# Fitting a helical minibinder to the loops of a hydrogenase maturation protease

This site on a hydrogenase maturation protease from a Latescibacteria bacterium posed a problem of mixed chemistry. It consisted almost entirely of loops, with exposed hydrophobic side chains lying close to amides and to charges of both signs. A binder had to cover the greasy surfaces while accommodating polar groups that would otherwise be solvated by water.

Target sequence, possibly one domain of the full protein: MEGGIGLRPDERAVILGIGNELRRDDGLGVVLARRLKDELPFPILEGGNAPENLLGEILDLGPDVVVIVDAVDFGGRPGEIRKIEREEMEGLGFSTHGPSVLPLVDFLEGEGIRTIILGVQPEDIRFGTGLSPEVQEAISDLEEMLRSL

Starting minibinder, 66 residues: GPLRELLEKVREAARKHPGDMEAVVDVIAKFEEEHPEEFEAIIDGASQALLKGGRPALIEYLETLV

Predicted structure:
């Protein structure tokens, strides 16, 4: 990723890791959230494959911004990290879950909460556990970046 | 149909290999190869069941589908 994720020190952030950890690289957001639990000056939540179950908790935390970390097939190289604009998600369905993330984004923005989608290009999303080497490296890069905020 | 076959194979794997999560994972992986459209229809629910309640919860979930 070429720069910071665009968070300001005065913004109250929540990081939301989503995906299915039984589908290899699609679990990357969950792995990140689990590694950084209680390690950051802001909440990081394990949304899994049912992140809508955490909407009440997110609203109670009252963040200014939610950073969603997800596997997104945007045609990049495995492990490539990119900030994904909502318009890109609408047009092409970049994530491995397709437009399912959009209702989450729309709900949060309807509540006045800004959203940022950090997409990581997966290599392998077949049923199974474990992250591919390139995605594992991407997760380590994200972990380092988030700890430096 | 394919979901009944999956349920039967998951039950058999769980019975033959107690405590072996990988045996069940392998059954589901094979189902993905053989029936990709049905796999996509059920995998989110199956994954959620397996992660939260293990193999008994997965079996219970599959039973609701057949």
């Amino acid at each position: 990723m070429e720069g910071g994720i665009g968070l300001r020190p005065d913004e109250r952030a929540v990081i939301l890791g989503i995906g299915n950890e039984l589908r290899r690289d699609d679990g990357l957001g969950v792995v990140l959230a689990r590694r950084l639990k209680d390690e950051l000056p802001f909440p990081i939540l394990e949304g899994g494959n049912a992140p809508e179950n955490l909407l009440g908790e997110i609203l109670d935390l009252g963040p200014d911004v939610v950073v969603i970390v997800d596997a997104v097939d945007f045609g990049g190289r495995p492990g490539e990290i990119r900030k994904i604009e909502r318009e890109e998600m609408e047009g092409l369905g970049f994530s491995t879950h397709g437009p399912s993330v959009l209702p989450l984004v729309d709900f949060l923005e309807g509540e006045g909460i800004r959203t940022i989608i950090l997409g990581v290009q997966p290599e392998d999303i077949r049923f199974g556990t474990g992250l591919s080497p390139e995605v594992q490296e991407a997760i380590s890069d994200l972990e380092e970046m988030l700890r430096s905020l | 149909g394919p979901l009944r076959e999956l349920l039967e194979k998951v039950r058999e794997a769980a019975r033959k290999h107690p405590g072996d999560m990988e045996a069940v994972v392998d059954v589901i992986a094979k189902f993905e190869e053989e029936h990709p459209e049905e796999f996509e229809a059920i995998i989110d629910g199956a994954s959620q069941a397996l992660l939260k309640g293990g193999r008994p919860a997965l079996i219970e979930y599959l039973e609701t589908l057949v």

All structures and binding outcomes described here came from computational prediction, and none was measured. Each round tested one or more replacements in the parent, meaning the best design up to that point.

In the starting model, the binder gathered V25 and I28 from its second helix, and F39 and I43 from its third, around target F127. Binder E32 lay against target R126 and hydrogen-bonded to the F127 backbone. Along the third helix, binder E40, D44 and S47 met target R23, N49 and N20, respectively. Binder S47, L50 and L51 rested on target L22, with L51 also reaching target E21.

## The surfaces at target L22 and F127

In round 1, incorporating L51K was predicted to reduce affinity sharply. The binder's leucine had packed against target E21 and L22, whereas the lysine variant could not be placed on the target with confidence. A lysine near a glutamate might seem to promise a salt bridge, but the likelier reading was that this spot needed nonpolar cover, which a flexible, charged side chain supplied poorly. The starting design remained the parent.

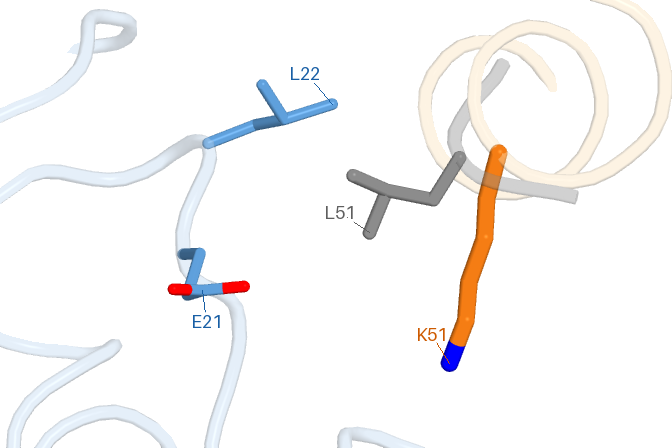
L51K on the binder beside target E21 and L22, with the old side chain in gray, the new one in orange and target residues in blue. In every panel, a dashed line is a polar contact in that particular model; the text goes by what most predictions agree on, which may be fewer bonds.

Round 2 tried I28V, and predicted binding stayed about where it was. Valine, one carbon smaller than isoleucine, still lay against target F127. Elsewhere, binder A29 joined the packing on that ring and binder E22 gained a hydrogen bond to target T129, while binder D44 lost its backbone hydrogen bond to target N49. The position apparently tolerated a slightly smaller branched side chain, but the replacement was not kept.

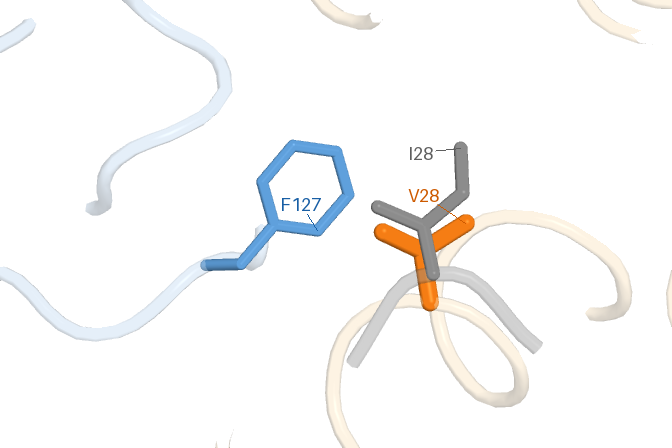
I28V on the binder, shown with target F127.

## The rim and the hydrophobic face

Round 3 set D20E, E22Q and R55Q against the parent, and the advantage in predicted binding went to the variant. None of the three original binder residues had held a steady contact with the target. Afterwards E20, in a loop, and Q55, in the fourth helix, still had none, while Q22 in the second helix only grazed target T129. Binder S47 also stopped packing on target L22. These contacts did not explain the gain, and no single replacement could be credited. All three were carried forward in the new parent.

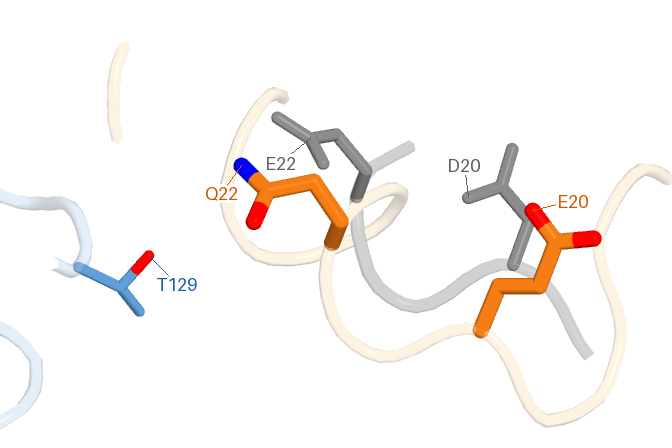
E22Q and D20E on the binder, shown with target T129.

In round 4, introducing V25A, I43L and L50V together was predicted to weaken binding greatly. Binder V25 and I43 had packed on target F127, and L50 on target L22, but the variant had no reliable bound arrangement. Two replacements removed carbon and the third moved a branch point, so both hydrophobic patches may have loosened at once. Their individual effects could not be separated, and the parent was retained.

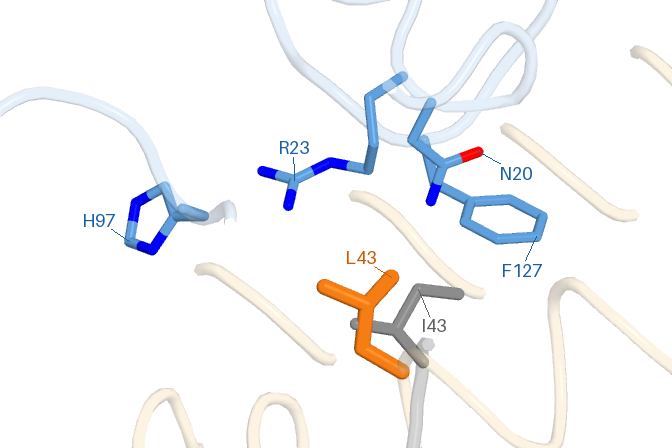
I43L on the binder, shown with target N20, R23, H97 and F127.

## Around target N20, R23 and N49

With D44E in round 5, predicted binding went up. In the parent, this third-helix aspartate had only brushed target N20, N49 and P99. Glutamate formed hydrogen bonds to N20 and N49, a backbone hydrogen bond to N49 and a salt bridge with target R23, and it packed on P99. The extra methylene probably let the carboxylate reach donors that aspartate could not engage well. It also brought the charge near target D26, a repulsion that seemed to be outweighed. The E44 variant became the parent.

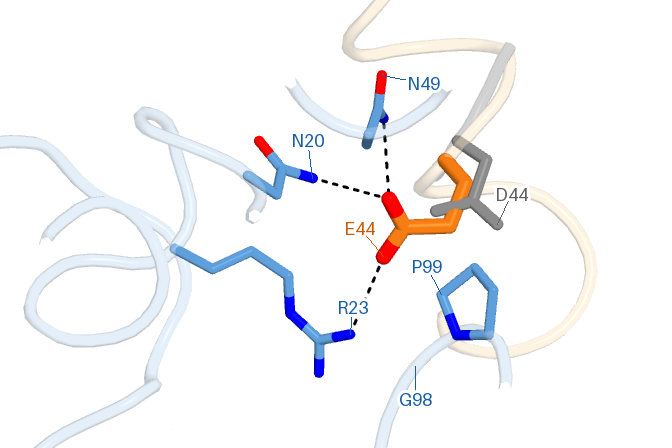
D44E on the binder, shown with target N20, R23, N49, G98 and P99.

Round 6 compared M21R with the parent, and the prediction was roughly a tie. The binder's methionine, in the second helix, had packed on target L22, while arginine made only a glancing contact there. Since that loss cost little, the position probably lay at the margin of the patch, where a charge could stay in water. Methionine was retained.

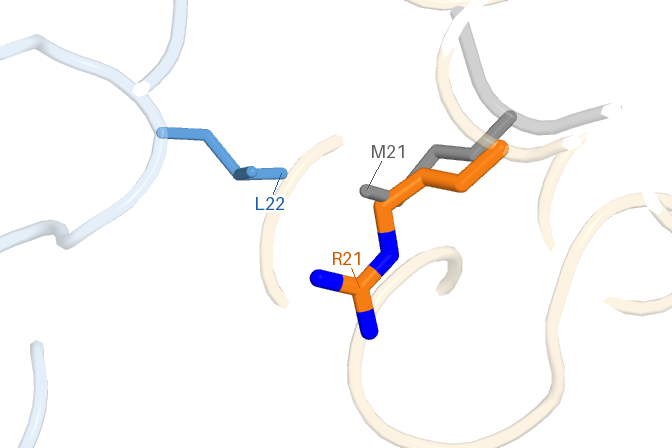
M21R on the binder, shown with target L22.

Incorporating E40Y, Q48Y and L51V in round 7 was predicted to leave affinity essentially unchanged. Binder Y40 gave up the salt bridge to target R23 and found no steady partner. Binder Q48 had packed on and hydrogen-bonded to target N49, whereas Y48 packed on target A50 and hydrogen-bonded to target N53. Binder V51 kept the contacts with target E21 and L22, consistent with a need for nonpolar character there.

In the same model, binder E32 no longer packed on target R126, and binder E44 was no longer close to target D26. Gains and losses may have cancelled, so none of the three replacements was shown to be neutral alone. None was adopted.

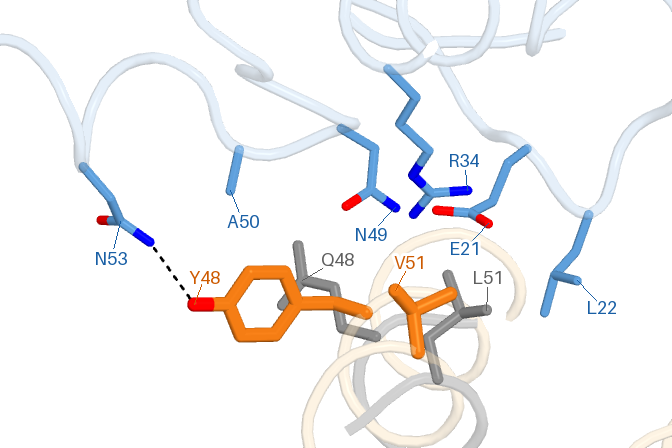
Q48Y and L51V on the binder, shown with target E21, L22, R34, N49, A50 and N53.

Round 8 tested E44P, and predicted binding went down. Proline kept only a faint contact with target N49 in place of the glutamate's hydrogen bonds, salt bridge and packing. Binder I43 lost its packing on target R23, and binder Q48 lost its packing on N49. A new salt bridge from binder E32 to R23 did not make up the difference. Proline can strain a helix, but the missing polar contacts were a sufficient possible explanation. The parent kept E44.

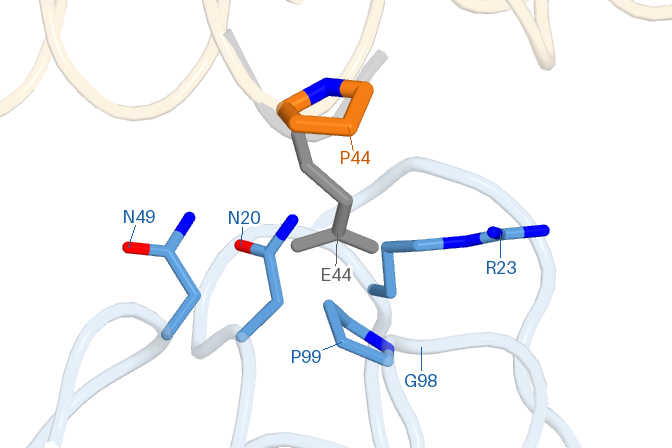
E44P on the binder, shown with target N20, R23, N49, G98 and P99.

## Between target F127 and R23

In round 9, I28F was weighed against the parent, and the prediction favored the parent by a wide margin. Both side chains packed on target F127, so the contacts alone did not account for the drop. Because valine had been tolerated at this binder position, a reasonable inference was that a rigid ring was too bulky for the space around F127, however attractive aromatic pairing might look. Isoleucine stayed.

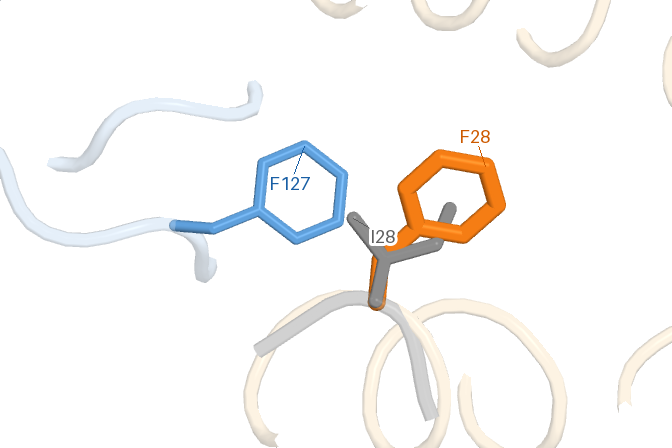
I28F on the binder, shown with target F127.

Combining I28Y, E32F and E44S in round 10 was predicted to lower affinity substantially. Binder Y28 still lay on target F127, but F32 lost the glutamate's packing on target R126 and its hydrogen bond to the F127 backbone. The short S44 scarcely reached target N49. Binder F39 came off F127 and Q48 stopped packing on N49, although S47 regained its packing on target L22. The result fitted the earlier concerns about bulk at position 28 and lost reach at position 44, without isolating either. The variant was set aside.

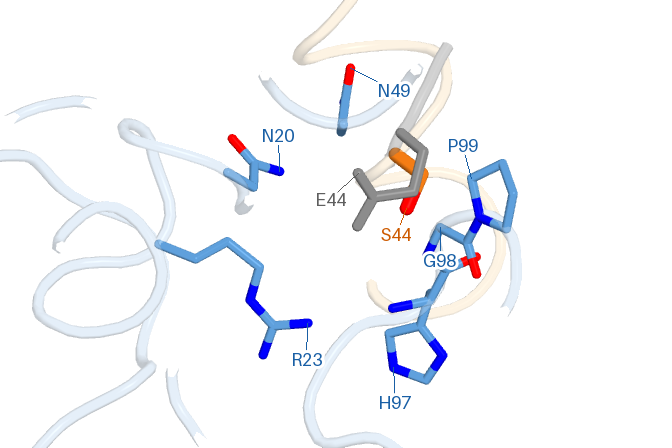
E44S on the binder, shown with target N20, R23, N49, H97, G98 and P99.

For E40D in round 11, predicted binding held roughly steady. The shorter acid lost the salt bridge with target R23 and had no lasting target contact. Binder E32 also lost its packing on target R126, binder I43 its packing on R23, and binder E44 its hydrogen bond to target N20. Together with round 7, this suggested that the bridge from position 40 was dispensable, perhaps because E44 also paired with R23. The parent was unchanged.

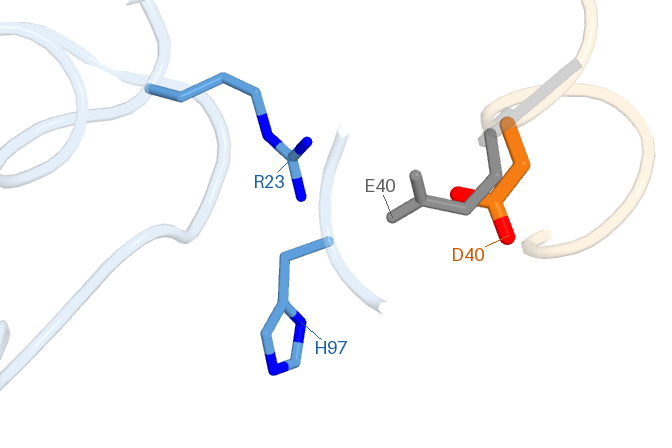
E40D on the binder, shown with target R23 and H97.

Round 12 matched E44A against the parent, and the parent had the advantage in predicted binding. Alanine, like proline, made only marginal contact with target N49. The same secondary changes followed: binder E32 bridged to target R23, while binder I43 and Q48 lost their packing on target R23 and N49, respectively. Alanine suits helices well, so the shared decline pointed to the missing glutamate contacts more than to backbone strain. E44 was again retained.

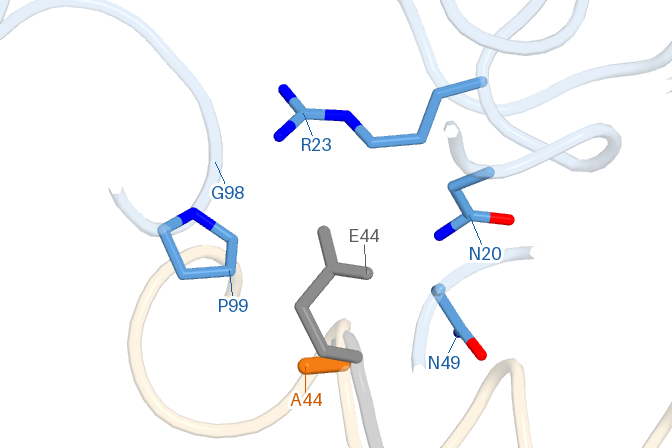
E44A on the binder, shown with target N20, R23, N49, G98 and P99.

## Along the binder's third helix

In round 13, incorporating E32Q, Q48V and L51K was predicted to cut affinity severely. In the parent, binder E32 had engaged target R126 and F127, Q48 had engaged target N49, and L51 had covered target E21 and L22. The variant yielded no trustworthy complex in which to trace those contacts. L51K alone had done the same to the starting design, making it the likeliest cause and leaving little to conclude about the other two. All three were dropped.

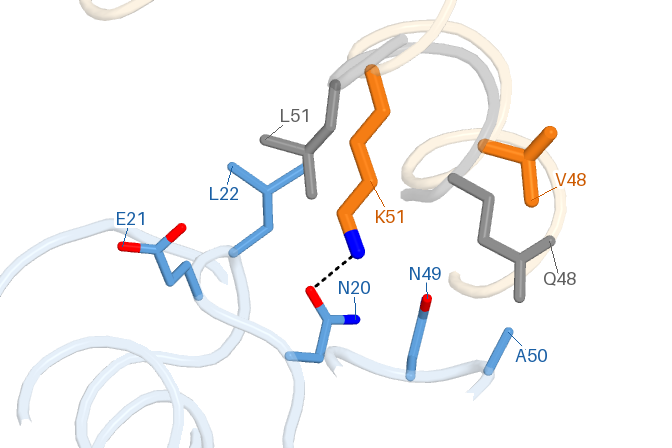
L51K and Q48V on the binder, shown with target N20, E21, L22, N49 and A50.

Round 14 introduced I43V, and predicted binding rose. The binder's valine packed on target R23 and F127 just as isoleucine had, so no new partner explained the improvement. Possibly the smaller side chain, branched at the same carbon, let the helix settle more comfortably against both. The V43 variant became the parent.

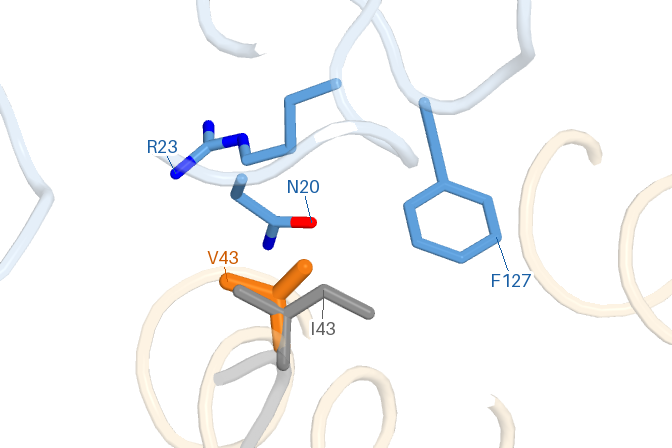
I43V on the binder, shown with target N20, R23 and F127.

When L51Q was compared with this parent in round 15, the prediction favored the parent. Glutamine still packed on target L22 but lost target E21, and binder M21 also came away from L22. A neutral amide appeared less disruptive than lysine had been, yet still a poorer cover for this patch than a hydrocarbon side chain. Leucine was kept.

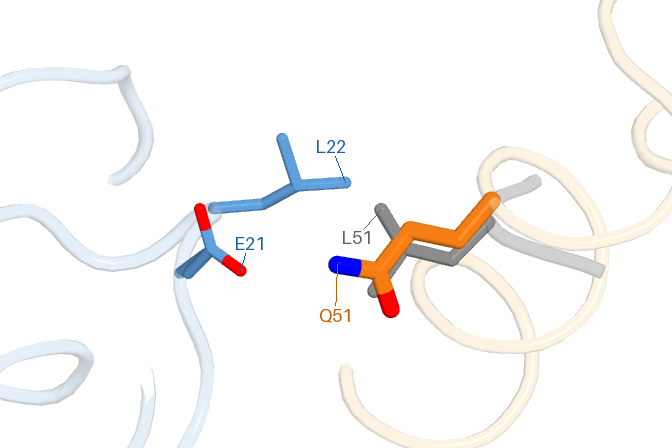
L51Q on the binder, shown with target E21 and L22.

Introducing I28F, E44D and Q48E in round 16 was predicted to reduce affinity by a large amount. Binder F28 remained on target F127. Binder D44 kept a hydrogen bond to target N20 and a backbone hydrogen bond to target N49, on which it packed, but lacked the bridge to target R23 and the packing on target P99. Binder E48 only skimmed N49, where glutamine had packed. Earlier rounds had separately disfavored F28 and D44, so the loss could not be pinned on E48. The parent stood.

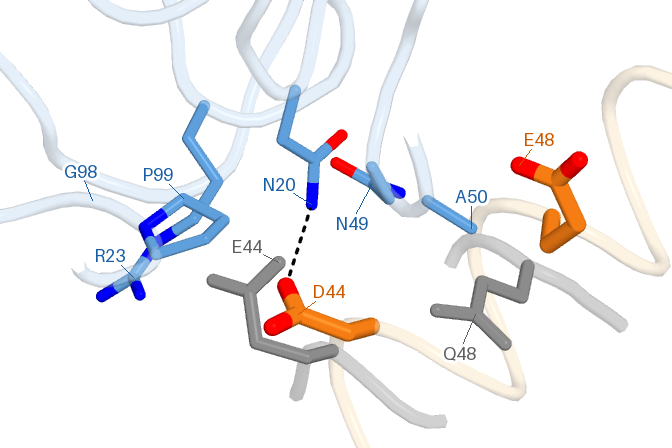
E44D and Q48E on the binder, shown with target N20, R23, N49, A50, G98 and P99.

## The assembled interface

The best design was the round 14 variant, carrying D20E, E22Q, I43V, D44E and R55Q. It was predicted to bind far better than the starting design, and its interface was modelled with confidence.

Final sequence: GPLRELLEKVREAARKHPGEMQAVVDVIAKFEEEHPEEFEAIVEGASQALLKGGQPALIEYLETLV

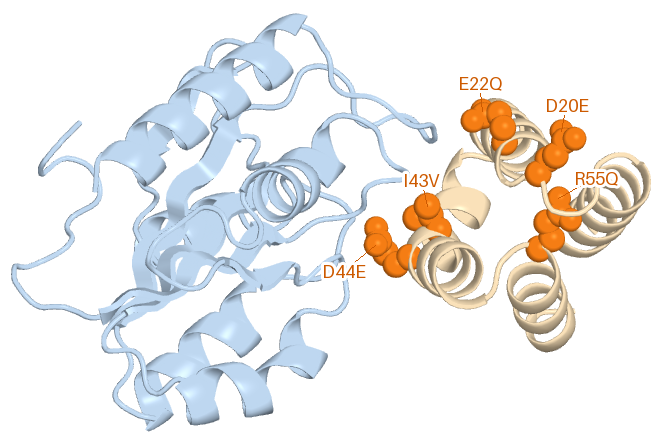
The whole final complex, with the target in pale blue, the binder in pale orange and side chains that differ from the start as orange spheres.

## What this target wants from a binder

The predictions favored compact hydrophobic packing around target F127, supplied by binder V25, I28, F39 and V43, with E32 hydrogen-bonded to the target backbone alongside. Position 28 accepted isoleucine or valine, while every variant with an aromatic ring there fared far worse. At position 43, valine was preferred to isoleucine.

Over target E21 and L22, they favored a nonpolar side chain at binder position 51, supported on L22 by L50 and M21. Leucine served, and valine was tolerated in one combination. Glutamine, and especially lysine, were the ones to avoid.

Between those patches, the predictions favored glutamate at binder position 44, long enough to reach target N20, R23, N49 and P99, with binder S47 and Q48 contacting the nearby asparagines. Every variant that shortened it or removed its carboxylate lost ground. Binder positions 21 and 40 appeared more permissive, and looked like the safer places to vary while preserving the two hydrophobic patches and the glutamate between them.